Side-chain chemistry at a nanobody interface with the FMN reductase NtaB

A surface that mixes aromatic rings with charges of both signs asks two things of a binder: to cover nonpolar atoms, and to leave each charge with either water or a partner. The site considered here, formed by helices and loops of the bacterial FMN reductase (NADH) NtaB, poses this problem to a 120-residue nanobody. All structures and effects on binding are computed, and none has been measured.

The target sequence is: MDEKAKKTALRMIPYGLYVLTSRSSEGAAAATVNWVTQASFEPPLVVVAVKTDSRIYGVLRSSGAFALNFLGKDQGEVAYAFFKPVESDERQIGGHEYDVGTTGSPILRAAPAFVECRVTDVVERGDHAVVVGEVVEAGVRREPEGRPDEAILWLKDLGPKIFYGG

The starting binder is: EVQLLESGGGEVQPGGSLRLSCAASGFTAGDSTMSWYRQAPGKQREWVSVILDGGTAFYAESVKGRFTISRDNAKNTLYLQMSSLRAEDTAVYYCAKPDFDSDFIMDEYWGQGTLVTVKP

Structure prediction before any mutation:
Amino acid sequence: MDEKAKKTALRMIPYGLYVLTSRSSEGAAAATVNWVTQASFEPPLVVVAVKTDSRIYGVLRSSGAFALNFLGKDQGEVAYAFFKPVESDERQIGGHEYDVGTTGSPILRAAPAFVECRVTDVVERGDHAVVVGEVVEAGVRREPEGRPDEAILWLKDLGPKIFYGG
Amino acid sequence: EVQLLESGGGEVQPGGSLRLSCAASGFTAGDSTMSWYRQAPGKQREWVSVILDGGTAFYAESVKGRFTISRDNAKNTLYLQMSSLRAEDTAVYYCAKPDFDSDFIMDEYWGQGTLVTVKP
């Protein structure tokens, strides 16, 4: 397989940026992710690919639940806060305030919108597990201006040389 | 080849100011995303600030309004201007840049760090 062609082709997939959050008896975890898609209308399913050696993956597997926190175009700082593992307490994770969602998952107060999911399936075949979640709760705190998918932070908004894929 | 060298740390009283420097070699600092991180004793390394290759800067909530990231392209040097320092800012501060050959943007080159101590 042509490695340059593979890298180029896979980098044509467009990505938003999201903060994945979860909580178990071991505590809360959060990580910025980009490998996210909707996969069903009924039931409403989302798919997130999660690095299997990450703390967020361990917490998510233990709890069976997670939230996706959406980011506005001007919230690059929130995305950066969660590229590395962070500390948490009952009020903050990575220095950001959160509410406890219906699933127990942290919901970042800074996020304009979120979904909460229960894990229905996990496929472990590579360095990221494919996690399928059924959406059981959703909220919009700040209505997007214009198209919702134009109002969110994209991976490409962080710079022309910034990739996670390929 | 890529090397990052932090300096400018030291002891300071609460409310004081310091400017950290990060001398870069092996690449052009003005053409790269560059970041500051810090690690307090017994804690995980945490993100402090980033400056993007276009000059846009982001700050962690804990330092927003008190710290300013900048760079001097003539000197190939990244700066962190810290003001209104607090005890919780005590940490080893690291300068970092992304590895362009990595599949994950947060696999970074790191300096050795410079210690900042805020004393009562």
């Amino acid at each position: 397989m042509d490695e340059k062609a593979k890298k180029t082709a896979l980098r044509m997939i467009p990505y938003g940026l999201y903060v994945l959050t979860s909580r178990s008896s071991e505590g809360a975890a959060a990580a910025t992710v980009n490998w996210v898609t909707q996969a069903s209308f009924e039931p409403p399913l989302v798919v997130v690919a999660v690095k299997t050696d990450s703390r967020i993956y361990g917490v998510l597997r233990s709890s069976g639940a997670f939230a996706l926190n959406f980011l506005g175009k001007d919230q690059g700082e929130v995305a950066y806060a969660f590229f590395k593992p962070v500390e948490s307490d009952e009020r903050q994770i990575g220095g950001h305030e959160y509410d406890v969602g219906t699933t127990g998952s942290p919901i970042l107060r800074a996020a304009p919108a979120f979904v909460e999911c229960r894990v229905t399936d996990v496929v472990e075949r590579g360095d990221h597990a494919v996690v399928v979640g059924e959406v059981v709760e959703a909220g919009v705190r700040r209505e997007p201006e214009g198209r919702p998918d134009e109002a969110i932070l994209w991976l490409k908004d962080l710079g022309p040389k910034i990739f996670y894929g390929g | 080849e890529v090397q990052l060298l932090e300096s400018g740390g030291g002891e300071v009283q609460p409310g004081g100011s310091l400017r950290l420097s990060c001398a870069a070699s092996g690449f052009t600092a003005g053409d790269s995303t560059m970041s500051w991180y810090r690690q307090a004793p017994g804690k995980q390394r945490e993100w402090v600030s980033v400056i993007l290759d276009g000059g846009t800067a982001f700050y962690a909530e804990s330092v927003k309004g008190r710290f300013t990231i900048s760079r001097d392209n003539a000197k190939n040097t990244l700066y962190l201007q810290m003001s209104s320092l607090r005890a919780e800012d005590t940490a080893v501060y690291y300068c970092a840049k992304p590895d362009f050959d990595s599949d994950f943007i947060m696999d970074e080159y790191w300096g050795q760090g410079t210690l900042v101590t805020v004393k009562p």

Residues are numbered sequentially along each chain, without an antibody numbering scheme. Each design modifies the incumbent, the best binder up to that point.

The substitutions D53F and D103M are predicted to make the binder less potent than the start. D53 in CDR2 originally rests on target P160, while D103 in CDR3 grazes target Y164, G165 and G166. With both acids made hydrophobic, the binder cannot be placed reliably, so no new contacts explain the loss.

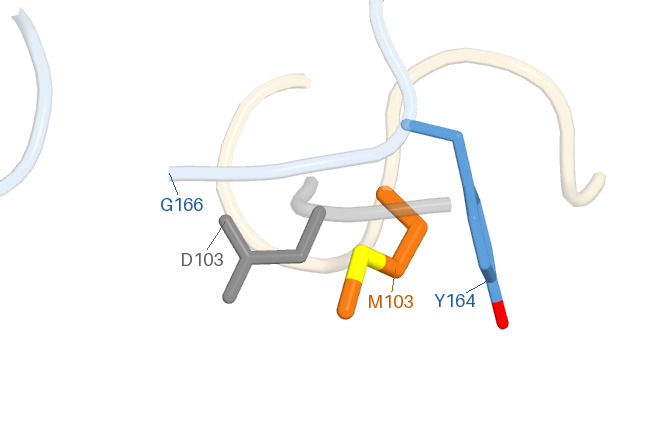
D103M is shown near target Y164 and G166, with the old side chain gray, the new one orange and target residues blue. The close-ups each come from a single predicted structure, whose polar contacts are dashed; the text goes by what most predictions agree on, which may be fewer bonds.

For F58N with D103M, the model gives greatly impaired binding. The ring of F58 in CDR2 lies against target G76, E77 and Y80, and the variant has no dependable pose. A small amide plausibly covers this helix poorly, although D103M may share responsibility.

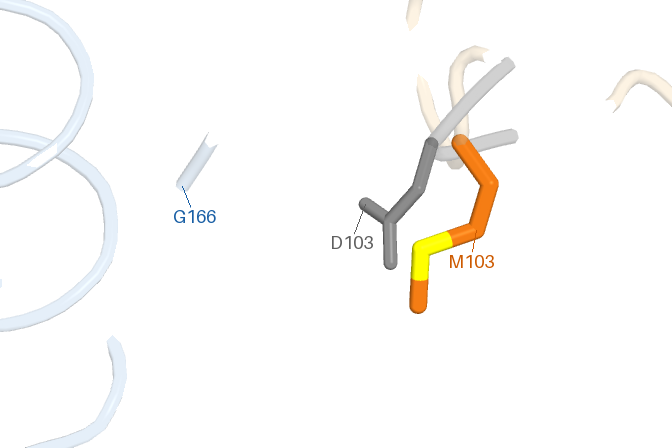
D103M is shown near target G166, with the variant laid onto the earlier design's pose.

Carrying I105V, the modelled complex appears about as stable as the start, which remains the incumbent. I105 in CDR3 contacts target F83, I162 and F163, whereas the shorter valine holds no persistent contact, suggesting that this packing contributes little.

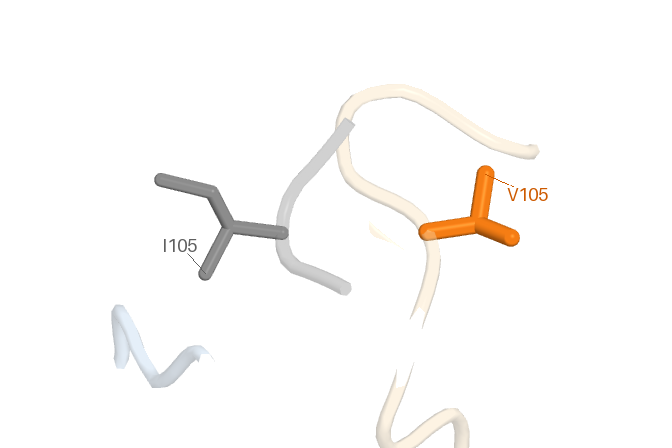
I105V is shown with the old binder laid onto the new pose and no target residue near enough to draw.

V50I with I105D is expected to leave the binder far less potent. V50 in CDR2 meets target Y80, and I105 occupies the nonpolar patch around target F83. No reliable pose emerges, so crowding at the tyrosine and the cost of burying a carboxylate both remain conjectures.

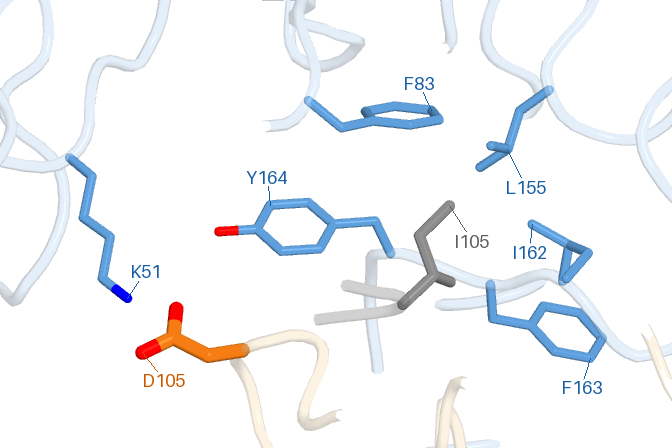
I105D is laid onto the earlier design's pose among target K51, F83, L155, I162, F163 and Y164.

The prediction for F100E is improved binding, and this design becomes the incumbent. The CDR3 phenylalanine leans on target K161, while the glutamate finds no lasting partner. Binder D103 and F104 gain packing on target Y164 and I162 respectively, and binder M106 leaves target F83. An acid may suit the lysine's surroundings better, or the benefit may come from the loop resettling.

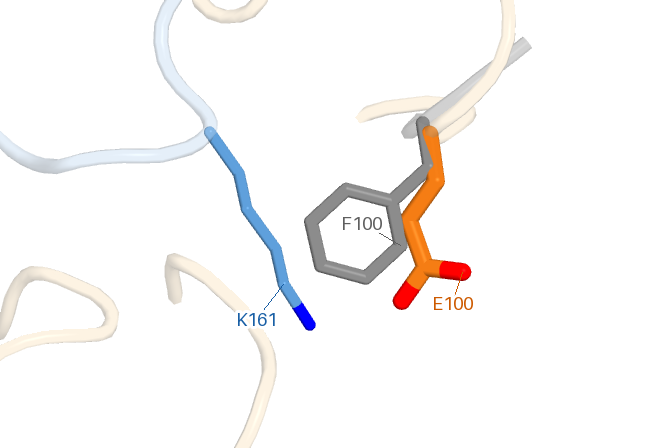
F100E is shown beside target K161.

With T56R and I105L, the computed complex appears more stable, and both are carried forward. In CDR2, arginine brushes target K73 and D74, where threonine has no regular contact. L105 retains target F83 but gives up the incumbent isoleucine's packing on target Y164 and backbone hydrogen bond to K84. Binder E100 now forms a salt bridge with target K161, a plausible source of the gain that cannot be assigned to either substitution.

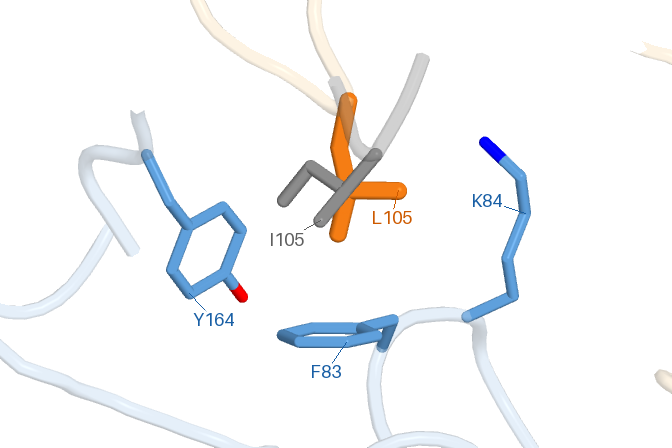
I105L is shown with target F83, K84 and Y164.

L52K with L105F is predicted to lower potency sharply. In CDR2, lysine preserves the leucine's contacts with target Y80 and L158 and adds a hydrogen bond to the L158 backbone. F105 reaches beyond target F83 to T32, N34 and Y164. These additions may be outweighed by partial burial of the new charge, or by the loss of a salt bridge between binder E108 and target K84.

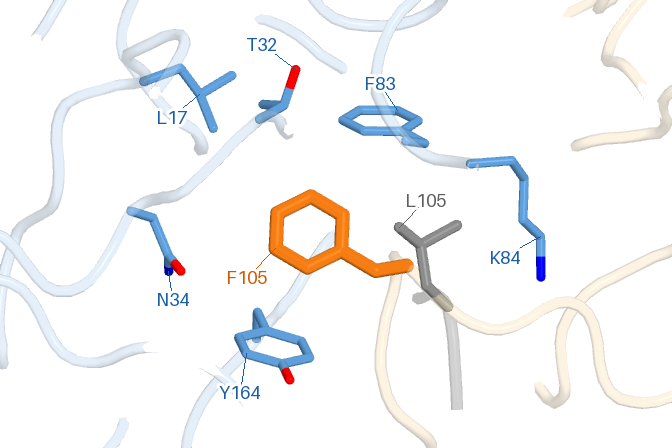
L105F is shown among target L17, T32, N34, F83, K84 and Y164.

Modelling L52F with F58K gives severely impaired binding. F52 meets target Y80 and L158 as leucine does. K58 trades the ring's packing on target G76 and Y80 for a hydrogen bond to the target D74 backbone and a salt bridge with E77. Binder K64 loses its own bridge to that glutamate, so nonpolar coverage seems to be spent merely to exchange one ion pair for another.

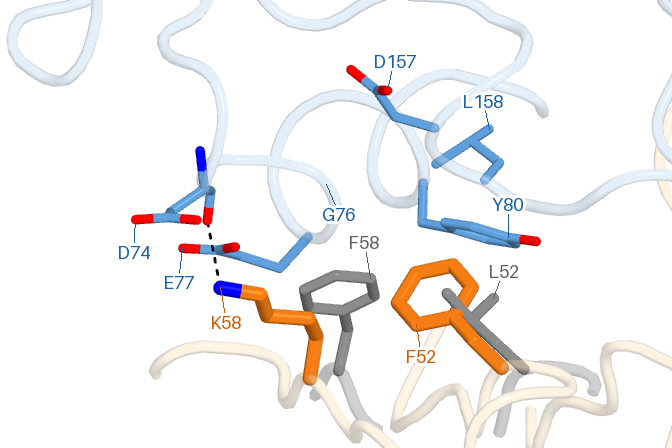
F58K and L52F are shown with target D74, G76, E77, Y80, D157 and L158.

Bearing L52Y alone, the predicted complex appears far less stable than the incumbent. Leucine fits against target Y80 and L158, whereas the tyrosine variant has no trustworthy placement. Together with the lysine and phenylalanine designs, this suggests a space suited to a moderately sized aliphatic group.

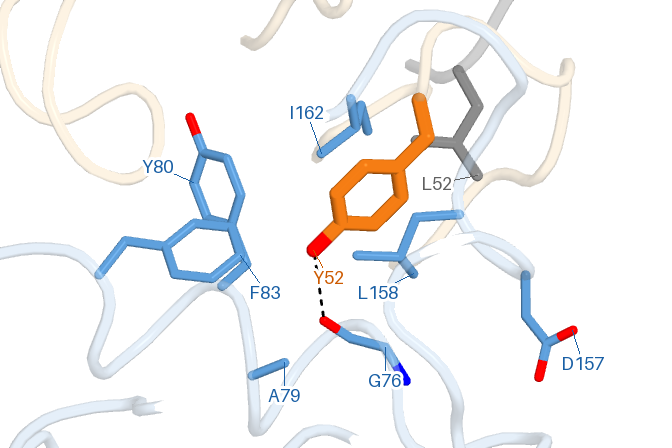
L52Y is shown among target G76, A79, Y80, F83, D157, L158 and I162.

R56T with F104E is expected to make the binder more potent, giving a new incumbent. Restoring threonine removes the glancing contacts with target K73 and D74. In CDR3, F104 packs against target Y80, F83 and I162 and hydrogen-bonds to F163 backbone to backbone, while E104 only skims target Y164 and G165. Elsewhere, binder T33 and P98 gain packing on target I162, and T33 bonds to the target L158 backbone, although binder F58 leaves target Y80. The loop appears to rearrange, perhaps because glutamate prefers water and frees the nonpolar patch for other residues, but neither substitution is tested alone.

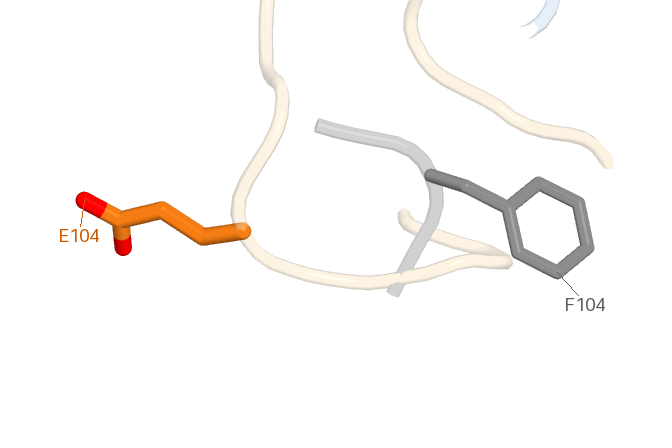
F104E is shown with the old binder laid onto the new pose and no target residue within drawing distance.

For Y59K with M106W, computed binding is greatly impaired. Position 59 in CDR2 scarcely reaches target E77 with either side chain. M106 in CDR3 now lies against target F83, I162 and Y164; tryptophan loses Y164, and binder D103 loses its packing on target F163 and Y164. The rigid indole may displace a loop that flexible methionine accommodates.

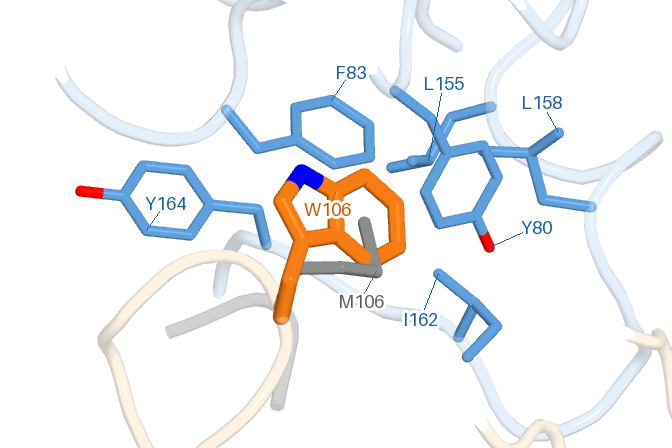
M106W is shown among target Y80, F83, L155, L158, I162 and Y164.

With F58L and E104W, the modelled complex looks much less stable. L58 keeps the ring's contacts with target G76 and E77 and adds Y80, while position 104 moves from the target's C-terminus to its K51. Binder T33 loses its hydrogen bond, and binder P98 and D103 lose target I162 and F163 respectively. Disruption of the incumbent's CDR3 arrangement is therefore a possible cause.

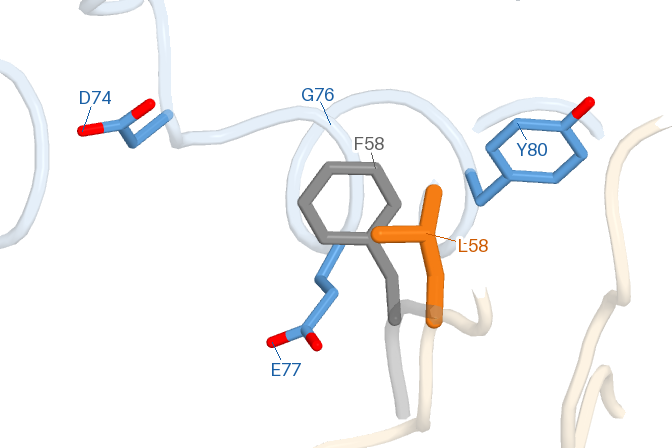
F58L is shown with target D74, G76, E77 and Y80.

S35D with F58K is predicted to render the binder far less potent. S35 in CDR1 lies at the fringe of target Y80, and F58 covers target G76 and E77. The variant cannot be positioned with confidence, but both new charges might have to shed water near this helix.

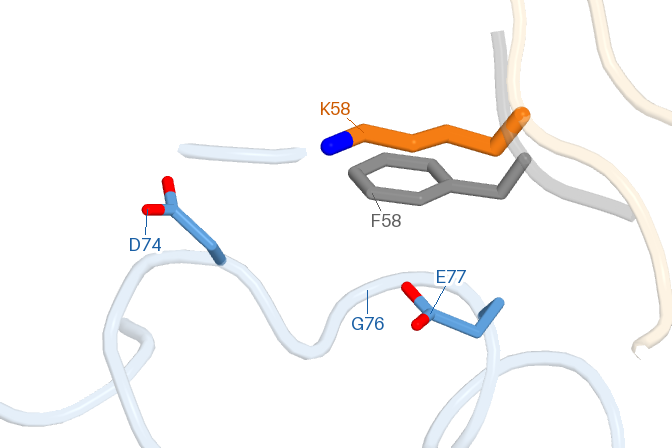
F58K is shown with target D74, G76 and E77.

The model returns severely impaired binding for V50I with D103P, and no credible pose. V50 touches target Y80, while D103 now forms a salt bridge with target R11, packs against F163 and Y164, and shares a backbone hydrogen bond with G165. Proline removes both the charge and the backbone NH, which could explain the loss, although V50I also occurs in an earlier unfavorable pair.

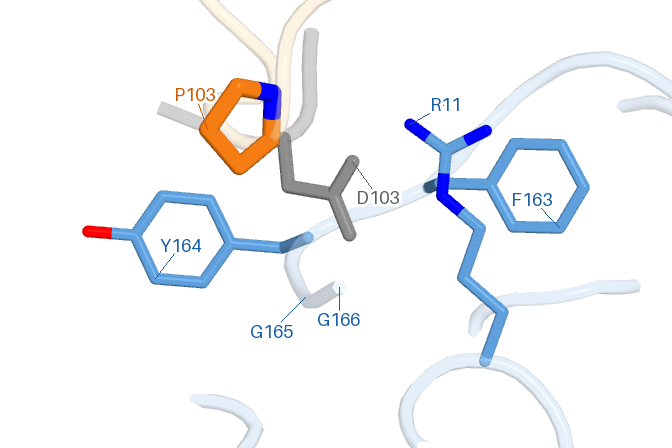
D103P is shown with target R11, F163, Y164, G165 and G166.

Carrying only F58T, the computed complex appears far less stable. The phenylalanine's packing on target G76 and E77 gives way to an uncertain pose. Because glycine leaves the helix backbone exposed, a broad, flat ring probably covers it as a short, branched side chain cannot.

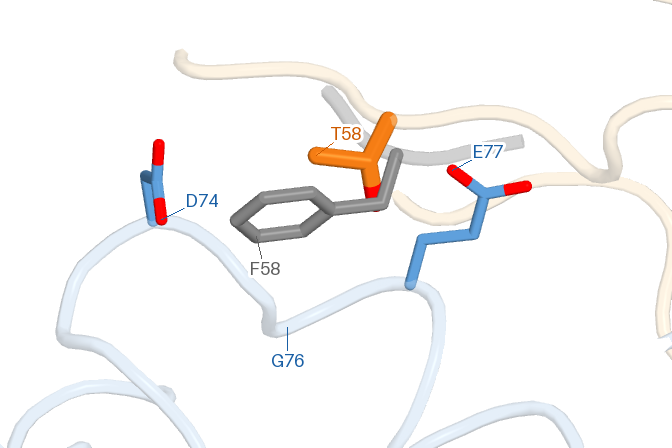
F58T is shown beside target D74, G76 and E77.

D53L with D103Y is expected to reduce potency. Leucine keeps the aspartate's contact with target P160, but Y103 only grazes target K6, K7 and R11, forfeiting the salt bridge, aromatic packing and backbone bond of D103. Binder W110 also leaves target K84. The contacts point to position 103, without isolating it.

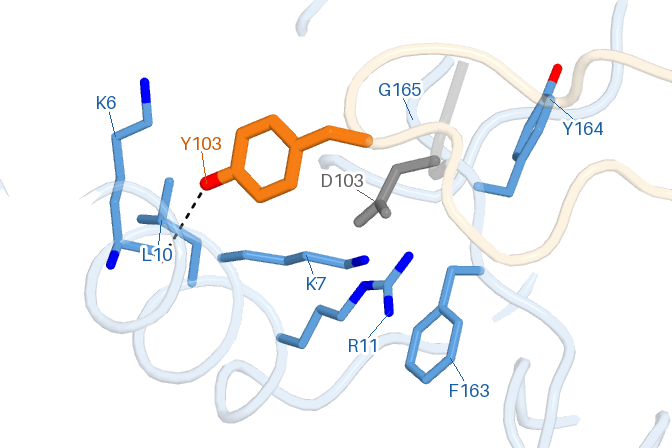
D103Y is shown among target K6, K7, L10, R11, F163, Y164 and G165.

The best design overall carries F100E, F104E and I105L. It is predicted to bind far better than the start, and its interface is modelled with confidence.

Its sequence is: EVQLLESGGGEVQPGGSLRLSCAASGFTAGDSTMSWYRQAPGKQREWVSVILDGGTAFYAESVKGRFTISRDNAKNTLYLQMSSLRAEDTAVYYCAKPDEDSDELMDEYWGQGTLVTVKP

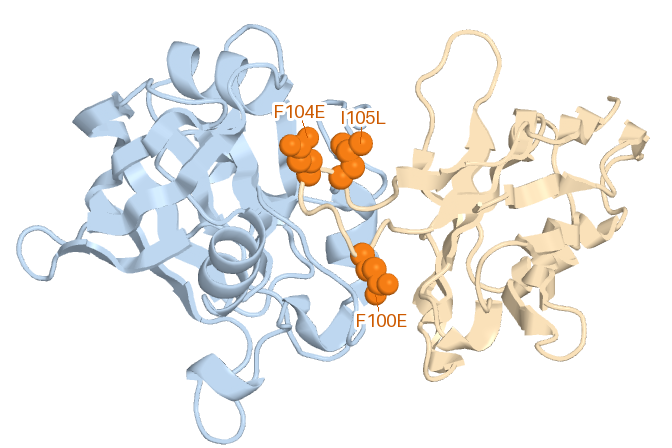
The whole final complex is shown with the target pale blue, the binder pale orange and side chains that differ from the start as orange spheres.

The predictions favor nonpolar coverage of the target's helices. Binder F58 supplies a ring over target G76 and E77, binder W47 and V50 meet target Y80, and binder L52 offers an aliphatic group to target L158. Single substitutions support F58 and L52 most directly. Flexible M106, with P98 and the hydrogen-bonding T33, covers the patch around target I162. In the framework, Y37 and W110 rest against target K84, and binder K64 pairs with target E77.

In CDR3 the predictions favor acids: E100 beside target K161, D103 paired with target R11 and, on the evidence of paired substitutions, a largely free E104. Position 105 accepts aliphatic residues, while designs with aspartate or phenylalanine there fare poorly. The changes to avoid are aromatic bulk at 52 or 106, loss of the ring at 58 or the aspartate at 103, and charges pressed against nonpolar surface, even where they add contacts.